Designing a nanobody against a BrnT family toxin

The starting design is a nanobody (VHH) modelled with all three CDR loops against the strands and connecting loops of its target, a BrnT family toxin from Gammaproteobacteria. All structures and effects described here come from computation, not from experiment.

Target sequence: MNITFDPAKDRLNIANHGVSLALAARLEWDLMVCREDDREDYGELRLQCFAPIADQLYCVICIEDDDDYRIISLREATPREVRNYARDRQDW

Starting nanobody sequence: QVQLVESGGGLVRTGGSLRLSCAASGSKLSSFTVKWYRQAPGLQREWIATILVLGKTKYASSVEGRFTGSRENEETVYLYLNNLEPEDTAVYYCEVRKPGSRVSYWGQGTQVTVSS

Co-folded model of the target and the binder:
């Protein structure tokens, strides 16, 4: 599986969230919980996914194309998102 | 232990239709990418369809236009087989995997037999 990102998006993510999109390669993808990103993006659908690196939960926005994942943004999850993740993970 | 189960196979005549199901025992498939494969006797397993988490689909050229993958609820992913022909006879398998994961789950398969 390939993880890619646009360098311009990476620069914006660092500016906005203090982390590089390259960090997505370190996510514990086996523990991912995903849903549709509710913002419309013309011509493509976006996943909103939550997964940890160690004890910190992250929110990653990406586009799934077969086995390839293009990372759009990455940030730490909010406390509400952590609670929702804990609830939703228990269904697995 | 999670068990993945395909169902909906059977015997149909040429031109017939079937609906295959892929479901996980005691779990939902809402965060899994689902792929369908088939294996006819003496042949290698062939990828035929992918149903992404958000429902976008891709198909092998051999089935495009006749087969349709669908997410209709959080528990089950379907593969609709239309206009079946004898060469579609095979055991059909689903594989499920979370995005980015190295771990796949496979079912035992469901037999589809298409008679002339």
């Amino acid at each position: 599986m390939n993880i890619t990102f646009d360098p311009a998006k990476d620069r914006l993510n660092i500016a906005n969230h203090g982390v590089s999109l390259a960090l997505a390669a370190r996510l514990e993808w086996d523990l991912m919980v995903c849903r549709e990103d509710d913002r419309e993006d013309y011509g493509e659908l976006r996943l909103q996914c939550f997964a940890p690196i160690a004890d910190q939960l992250y929110c990653v926005i990406c586009i799934e194309d077969d086995d390839d994942y293009r990372i759009i943004s990455l940030r730490e999850a909010t406390p509400r998102e952590v609670r929702n993740y804990a609830r939703d993970r228990q269904d697995w | 232990q999670v068990q993945l189960v395909e169902s909906g196979g059977g015997l149909v005549r040429t031109g017939g239709s079937l609906r295959l199901s892929c479901a996980a025992s005691g779990s939902k498939l809402s965060s899994f990418t689902v792929k369908w494969y088939r294996q006819a006797p003496g042949l290698q397993r062939e990828w035929i369809a992918t149903i992404l988490v958000l429902g976008k689909t891709k198909y092998a050229s051999s089935v495009e236009g006749r087969f349709t993958g669908s997410r209709e609820n959080e528990e089950t992913v379907y593969l609709y087989l239309n206009n079946l022909e004898p060469e579609d006879t095979a055991v059909y398998y689903c594989e499920v995997r979370k995005p980015g994961s190295r771990v796949s789950y496979w079912g035992q398969g469901t037999q589809v037999t298409v008679s002339s």

Residues are numbered sequentially along each chain, not by an antibody scheme. In CDR1, Ser31 and Thr33 hydrogen-bond to the target's Cys34 backbone and Glu64, Phe32 rests on its Trp92, and Lys35 pairs with its Asp66 and Asp67. CDR2 lies across the target's Glu36, Leu45 to Leu47, Glu64 and Asp65, while CDR3 meets its Asp30, Met32 and Tyr69.

Each round makes substitutions in the nanobody and compares the result with the working design, the best one so far.

Round 1. Val103 in CDR3 only grazes the target's Asp30. What does Val103Ser do?

Prediction: Affinity is expected to stay about the same. Serine hydrogen-bonds to Asp30, and Lys58 and Ser101 gain contact with the target's Asp66 and Trp29. The new bond may do little more than replace bonds to water. The working design keeps valine.

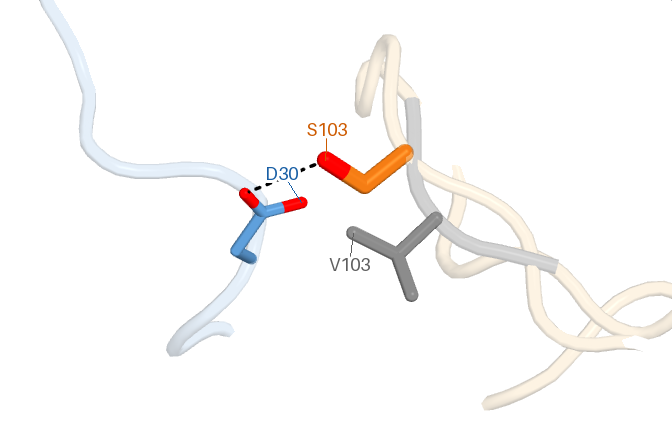
Val103Ser beside the target's Asp30, with the old side chain in gray, the new one in orange and target residues in blue. Here and below, any dashes link polar atoms that lie close in one sampled model; the text counts only contacts that most of the models share.

Round 2. In CDR2, Leu52 lies against the target's Glu64, and Leu54 against its Glu36, Leu45, Arg46 and Leu47. How do Leu52Glu and Leu54Phe fare together?

Prediction: The pair is expected to reduce affinity greatly and is dropped. No reliable binding arrangement emerges. Glutamate could be repelled by Glu64, or phenylalanine could fit poorly in the leucine's place, but the two effects cannot be separated.

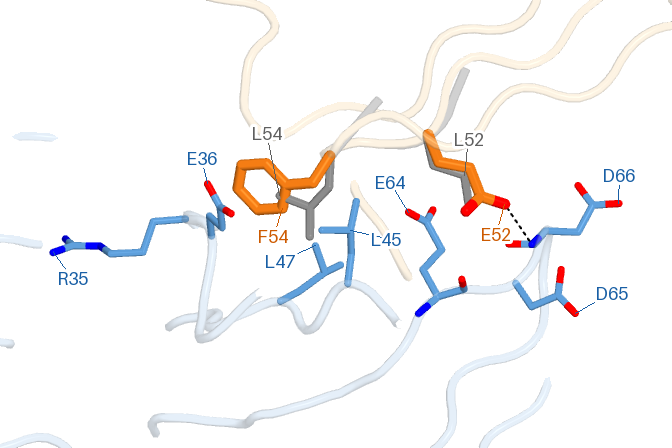
Leu52Glu and Leu54Phe with target residues including Glu36, Leu45, Leu47 and Glu64.

Round 3. Pro99 in CDR3 sits against the target's Tyr69. What follows from Pro99Phe?

Prediction: This is expected to reduce affinity sharply, and proline stays. The variant cannot be placed on the target with confidence. Proline is compact and restricts the backbone, so a large ring may both crowd the site and loosen the loop.

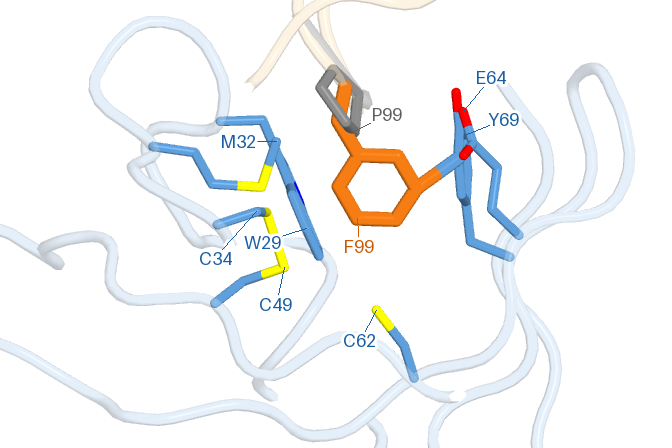
Pro99Phe among target residues including Trp29, Met32, Cys34 and Tyr69.

Round 4. Phe32 in CDR1 rests on the target's Trp92. What is the effect of Phe32Ile?

Prediction: Isoleucine is expected to reduce affinity greatly and is not kept. The model finds no dependable complex. Although hydrophobic, isoleucine lacks the flat aromatic face that probably suits tryptophan and may also support CDR1.

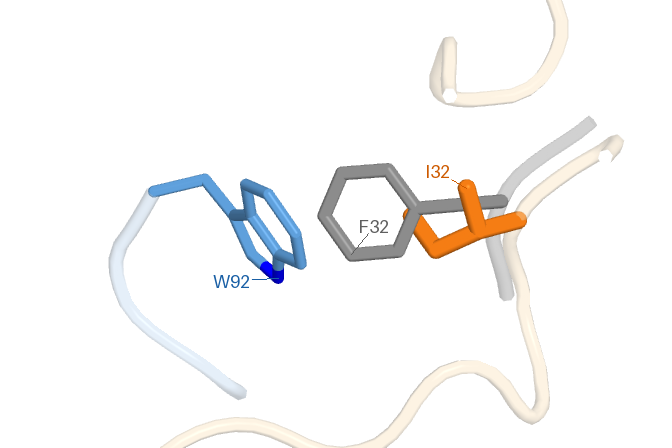
Phe32Ile next to the target's Trp92.

Round 5. Gly100 in CDR3 makes only faint contact with the target's Met1, Trp29 and Tyr69. What happens with Gly100Glu?

Prediction: The substitution is expected to reduce affinity severely, so it is discarded. Its placement on the target is uncertain. A negative charge is probably unwelcome among these largely nonpolar side chains, with the target's Glu28 and Asp30 also nearby.

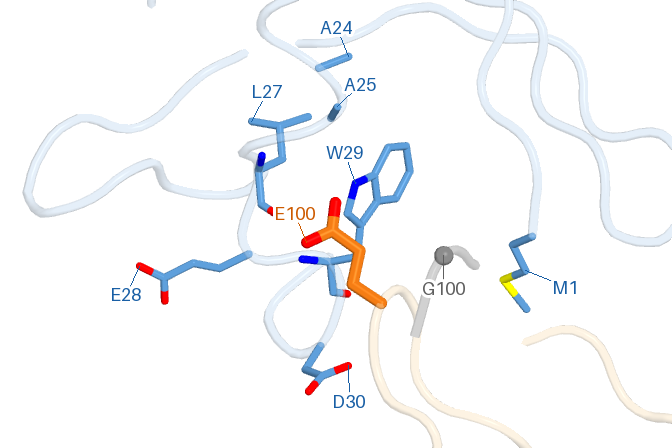
Gly100Glu, laid onto the earlier design's pose, near the target's Met1, Glu28, Trp29 and Asp30.

Round 6. Ser31 in CDR1 hydrogen-bonds to the backbone of the target's Cys34. How does Ser31Val fare?

Prediction: Valine is expected to reduce affinity by a large margin, and serine remains. No trustworthy complex results. Valine has no hydroxyl for that bond, and its branched shape may be too wide so near the target's strand.

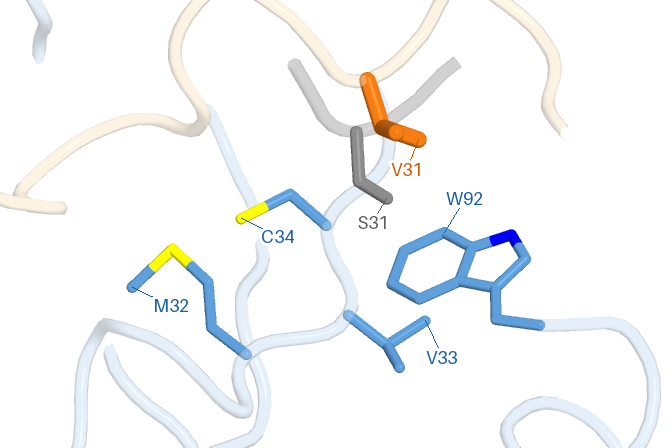
Ser31Val beside the target's Met32, Val33, Cys34 and Trp92.

Round 7. With Pro99 still against the target's Tyr69, what does Pro99Met do?

Prediction: It is expected to reduce affinity greatly and is set aside, again without a reliable binding arrangement. Since flexible methionine fares as poorly as rigid phenylalanine, the position probably depends on proline's small size or its hold on the backbone.

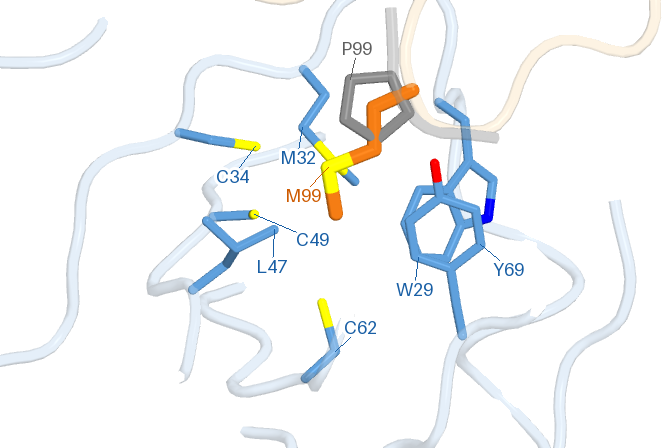
Pro99Met among target residues including Trp29, Met32, Cys34 and Tyr69.

Round 8. Ser30 in CDR1 has no consistent contact with the target. What comes of Ser30Gly?

Prediction: Glycine is expected to reduce affinity clearly, though less drastically, and is not adopted. The modelled complex becomes uncertain. Contacts do not explain this, but glycine may make CDR1 too flexible.

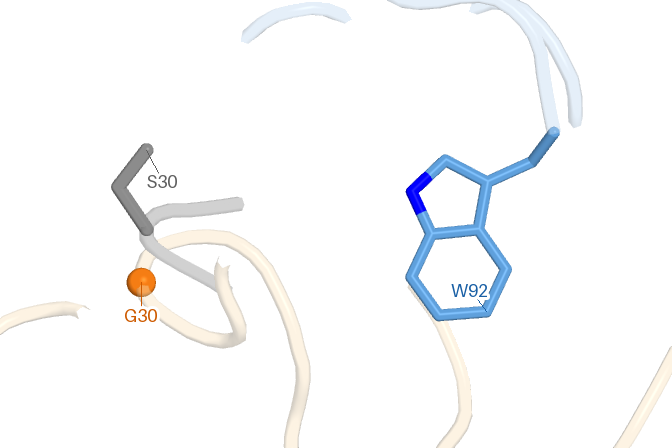
Ser30Gly with the target's Trp92.

Round 9. Neither Gly26 in CDR1 nor Arg97 in CDR3 touches the target steadily. What do Gly26Glu and Arg97Asp do together?

Prediction: They are expected to reduce affinity sharply, and both are dropped. No convincing complex forms in the model, and there is no lost contact to blame. Added negative charge facing an acidic surface, or altered loop shapes, could be responsible.

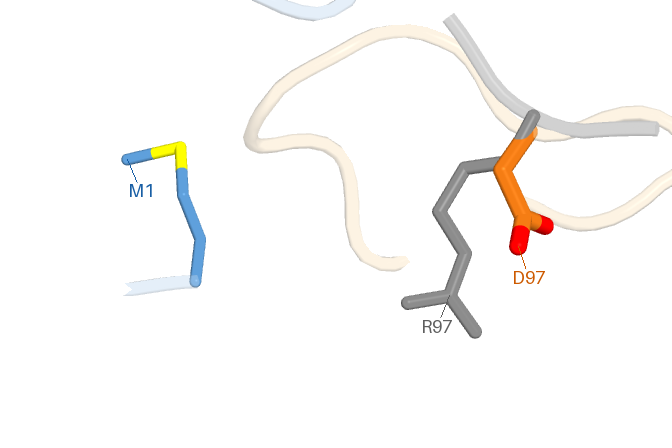
Arg97Asp with the target's Met1.

Round 10. Gly100 still lies lightly against the target's Met1, Trp29 and Tyr69. What happens with Gly100Tyr?

Prediction: Tyrosine is expected to enhance affinity greatly, and it enters the working design. It nestles against the target's Met1, Asn2, Ile3, Trp29 and Tyr69, while Pro99 gains contact with Trp29 and Lys58 with Asp66. The ring seems to fill space that glycine leaves empty, which suggests that glutamate's problem is its charge rather than its size.

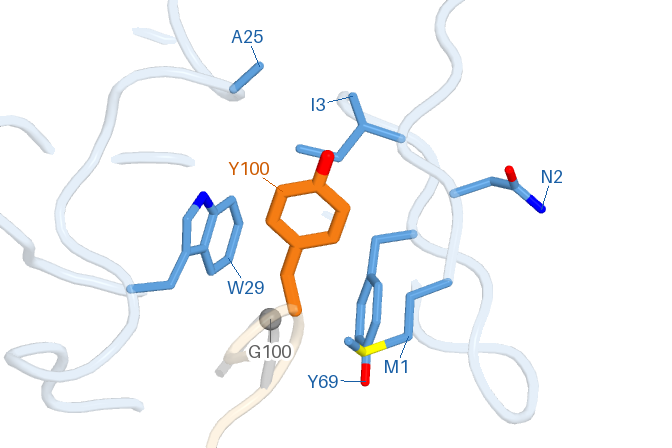
Gly100Tyr with target residues including Met1, Asn2, Ile3, Trp29 and Tyr69.

Round 11. Tyr105 in CDR3 leans on the target's Trp92. What is the effect of Tyr105Phe?

Prediction: Affinity is expected to be essentially unchanged, and tyrosine stays. Phenylalanine keeps the Trp92 contact, although Val103 no longer rests on the target's Asp30. The hydroxyl appears to add little.

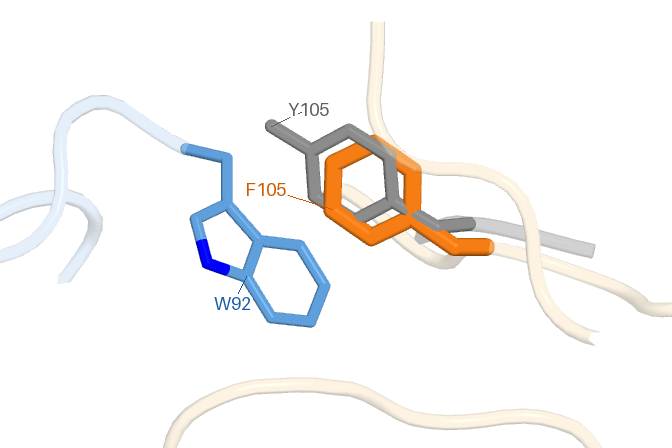
Tyr105Phe next to the target's Trp92.

Round 12. Lys98 in CDR3 now lies along the target's Asp30 and Met32 and hydrogen-bonds to the backbone of both. How does Lys98Arg fare?

Prediction: Arginine is expected to enhance affinity and is carried forward. It keeps those contacts and adds a hydrogen bond to the backbone of the target's Trp92. Its broad guanidinium group offers more donors than lysine's amine, which probably lets it bridge both parts of the target.

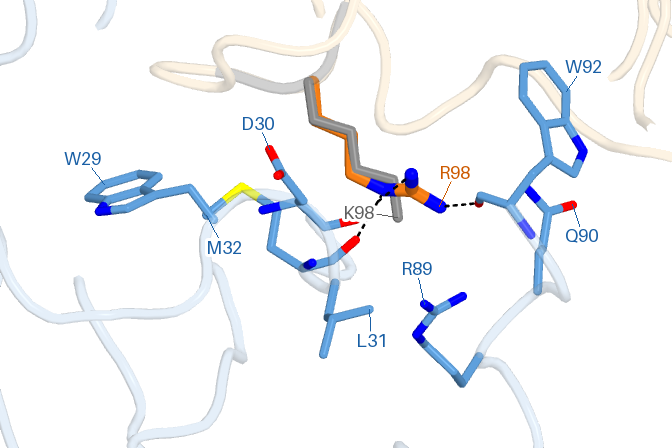
Lys98Arg with target residues including Asp30, Met32 and Trp92.

Round 13. Thr33 in CDR1 hydrogen-bonds to the target's Glu64, while Ser104 in CDR3 makes no lasting contact. What follows from Thr33Lys with Ser104Gly?

Prediction: Together they are expected to enhance affinity, and both join the working design. Lys33 gives up Glu64 but forms a salt bridge with the target's Asp67 and hydrogen bonds to its Tyr69 and Asp66 backbone. Gly104 remains out of steady contact. Ser31 gains contact with the target's Val33, while Leu29, Arg97 and Pro99 lose contact with its Trp92, Met1 and Met32, respectively. A long, positive side chain plausibly suits this acidic loop, but neither substitution is tried alone, so the credit belongs to the pair.

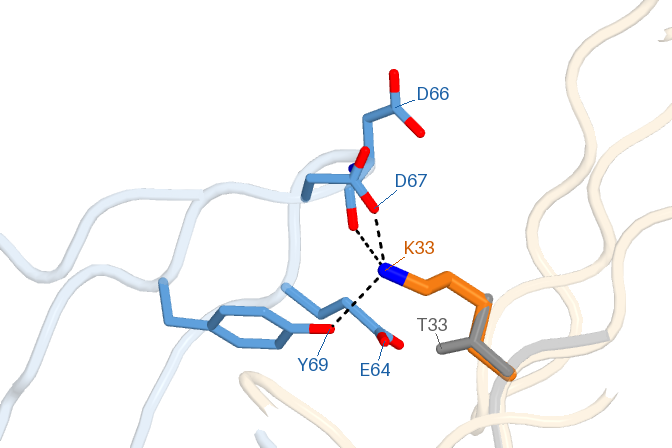
Thr33Lys with the target's Glu64, Asp66, Asp67 and Tyr69.

Round 14. Tyr105 continues to lean on the target's Trp92. What does Tyr105Gly do?

Prediction: Glycine is expected to reduce affinity greatly and is not kept. It makes no steady contact, and CDR1 loses its hydrogen bonds from Ser27 to the target's Trp92 and from Lys28 to its Gln90, along with Ser31's contact with Val33. Pro99 regains the target's Met32, but Arg98 comes close to the like-charged Arg89 of the target. Given that phenylalanine is tolerated, the ring probably holds Trp92 where the other residues can reach it.

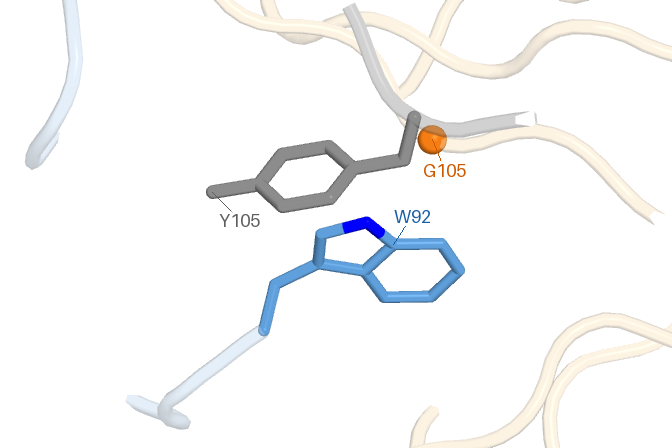
Tyr105Gly next to the target's Trp92.

Round 15. The backbone of Lys28 in CDR1 hydrogen-bonds to the target's Gln90, and Phe32 rests on its Trp92. How do Lys28Leu and Phe32Ile fare together?

Prediction: The pair is expected to reduce affinity severely and is discarded. The complex cannot be modelled reliably. Phe32Ile alone does similar harm in round 4 and could account for this, leaving the effect of Lys28Leu unknown.

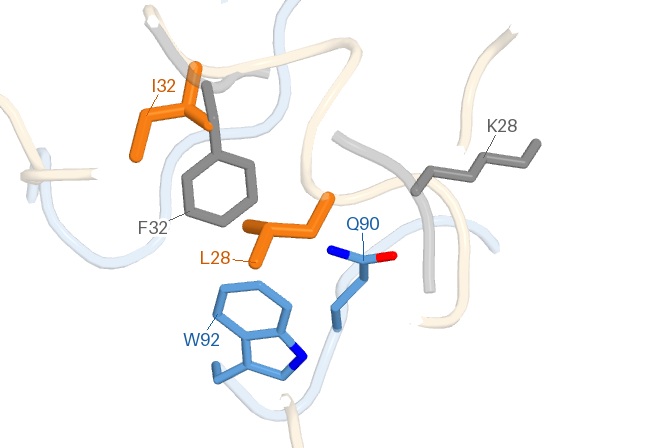
Lys28Leu and Phe32Ile, laid onto the earlier design's pose, with the target's Gln90 and Trp92.

Round 16. Ser31 now fits against the target's Val33 and Cys34 and still bonds to the Cys34 backbone. What comes of Ser31Thr?

Prediction: Threonine is expected to reduce affinity greatly, so serine stays. No dependable binding arrangement is found, even though the hydroxyl is retained. Threonine and valine both branch near the backbone, which points to a lack of room.

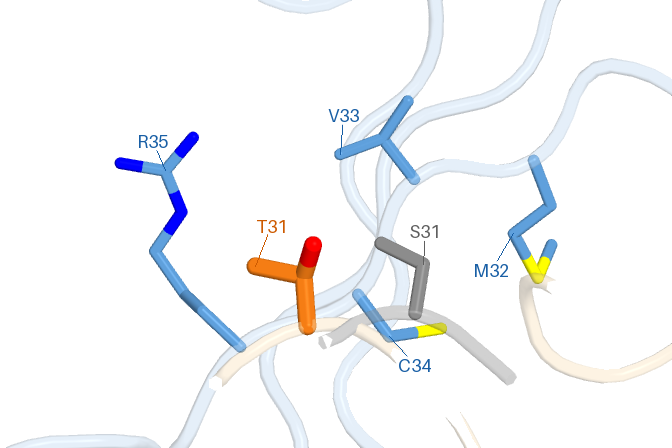
Ser31Thr beside the target's Met32, Val33, Cys34 and Arg35.

The best design overall is the one from round 13, carrying Thr33Lys, Lys98Arg, Gly100Tyr and Ser104Gly. Its interface is modelled with confidence, and it is expected to enhance affinity greatly relative to the start.

Final nanobody sequence: QVQLVESGGGLVRTGGSLRLSCAASGSKLSSFKVKWYRQAPGLQREWIATILVLGKTKYASSVEGRFTGSRENEETVYLYLNNLEPEDTAVYYCEVRRPYSRVGYWGQGTQVTVSS

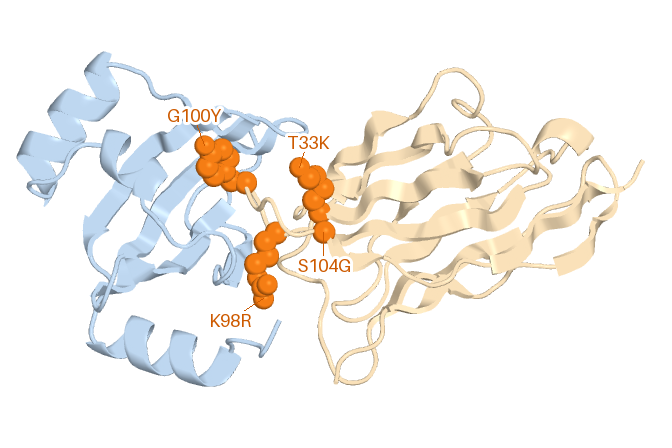
The whole final complex, with the target in pale blue, the nanobody in pale orange and side chains that differ from the start as orange spheres.

Against this target, the predictions favor aromatic rings at two sites: Tyr100 in the patch formed by the target's Met1, Ile3, Trp29 and Tyr69, and Phe32 with tyrosine or phenylalanine at 105 around its Trp92. They favor arginine at 98 to reach the target's backbone, and compact residues where space seems tight, namely Ser31 and Pro99. Lysines at 33, 35 and 58 face the target's acidic Asp65 to Asp67 stretch, and Leu52, Val53 and Leu54 cover its Leu47 and Glu64 region, though none of these is tested singly.

The predictions argue against branching at 31, larger residues at 99, removing the ring at 32 or 105, and glycine at 30. They also disfavor negative charge at 100 and, less certainly because those substitutions come in pairs, at 26, 52 and 97.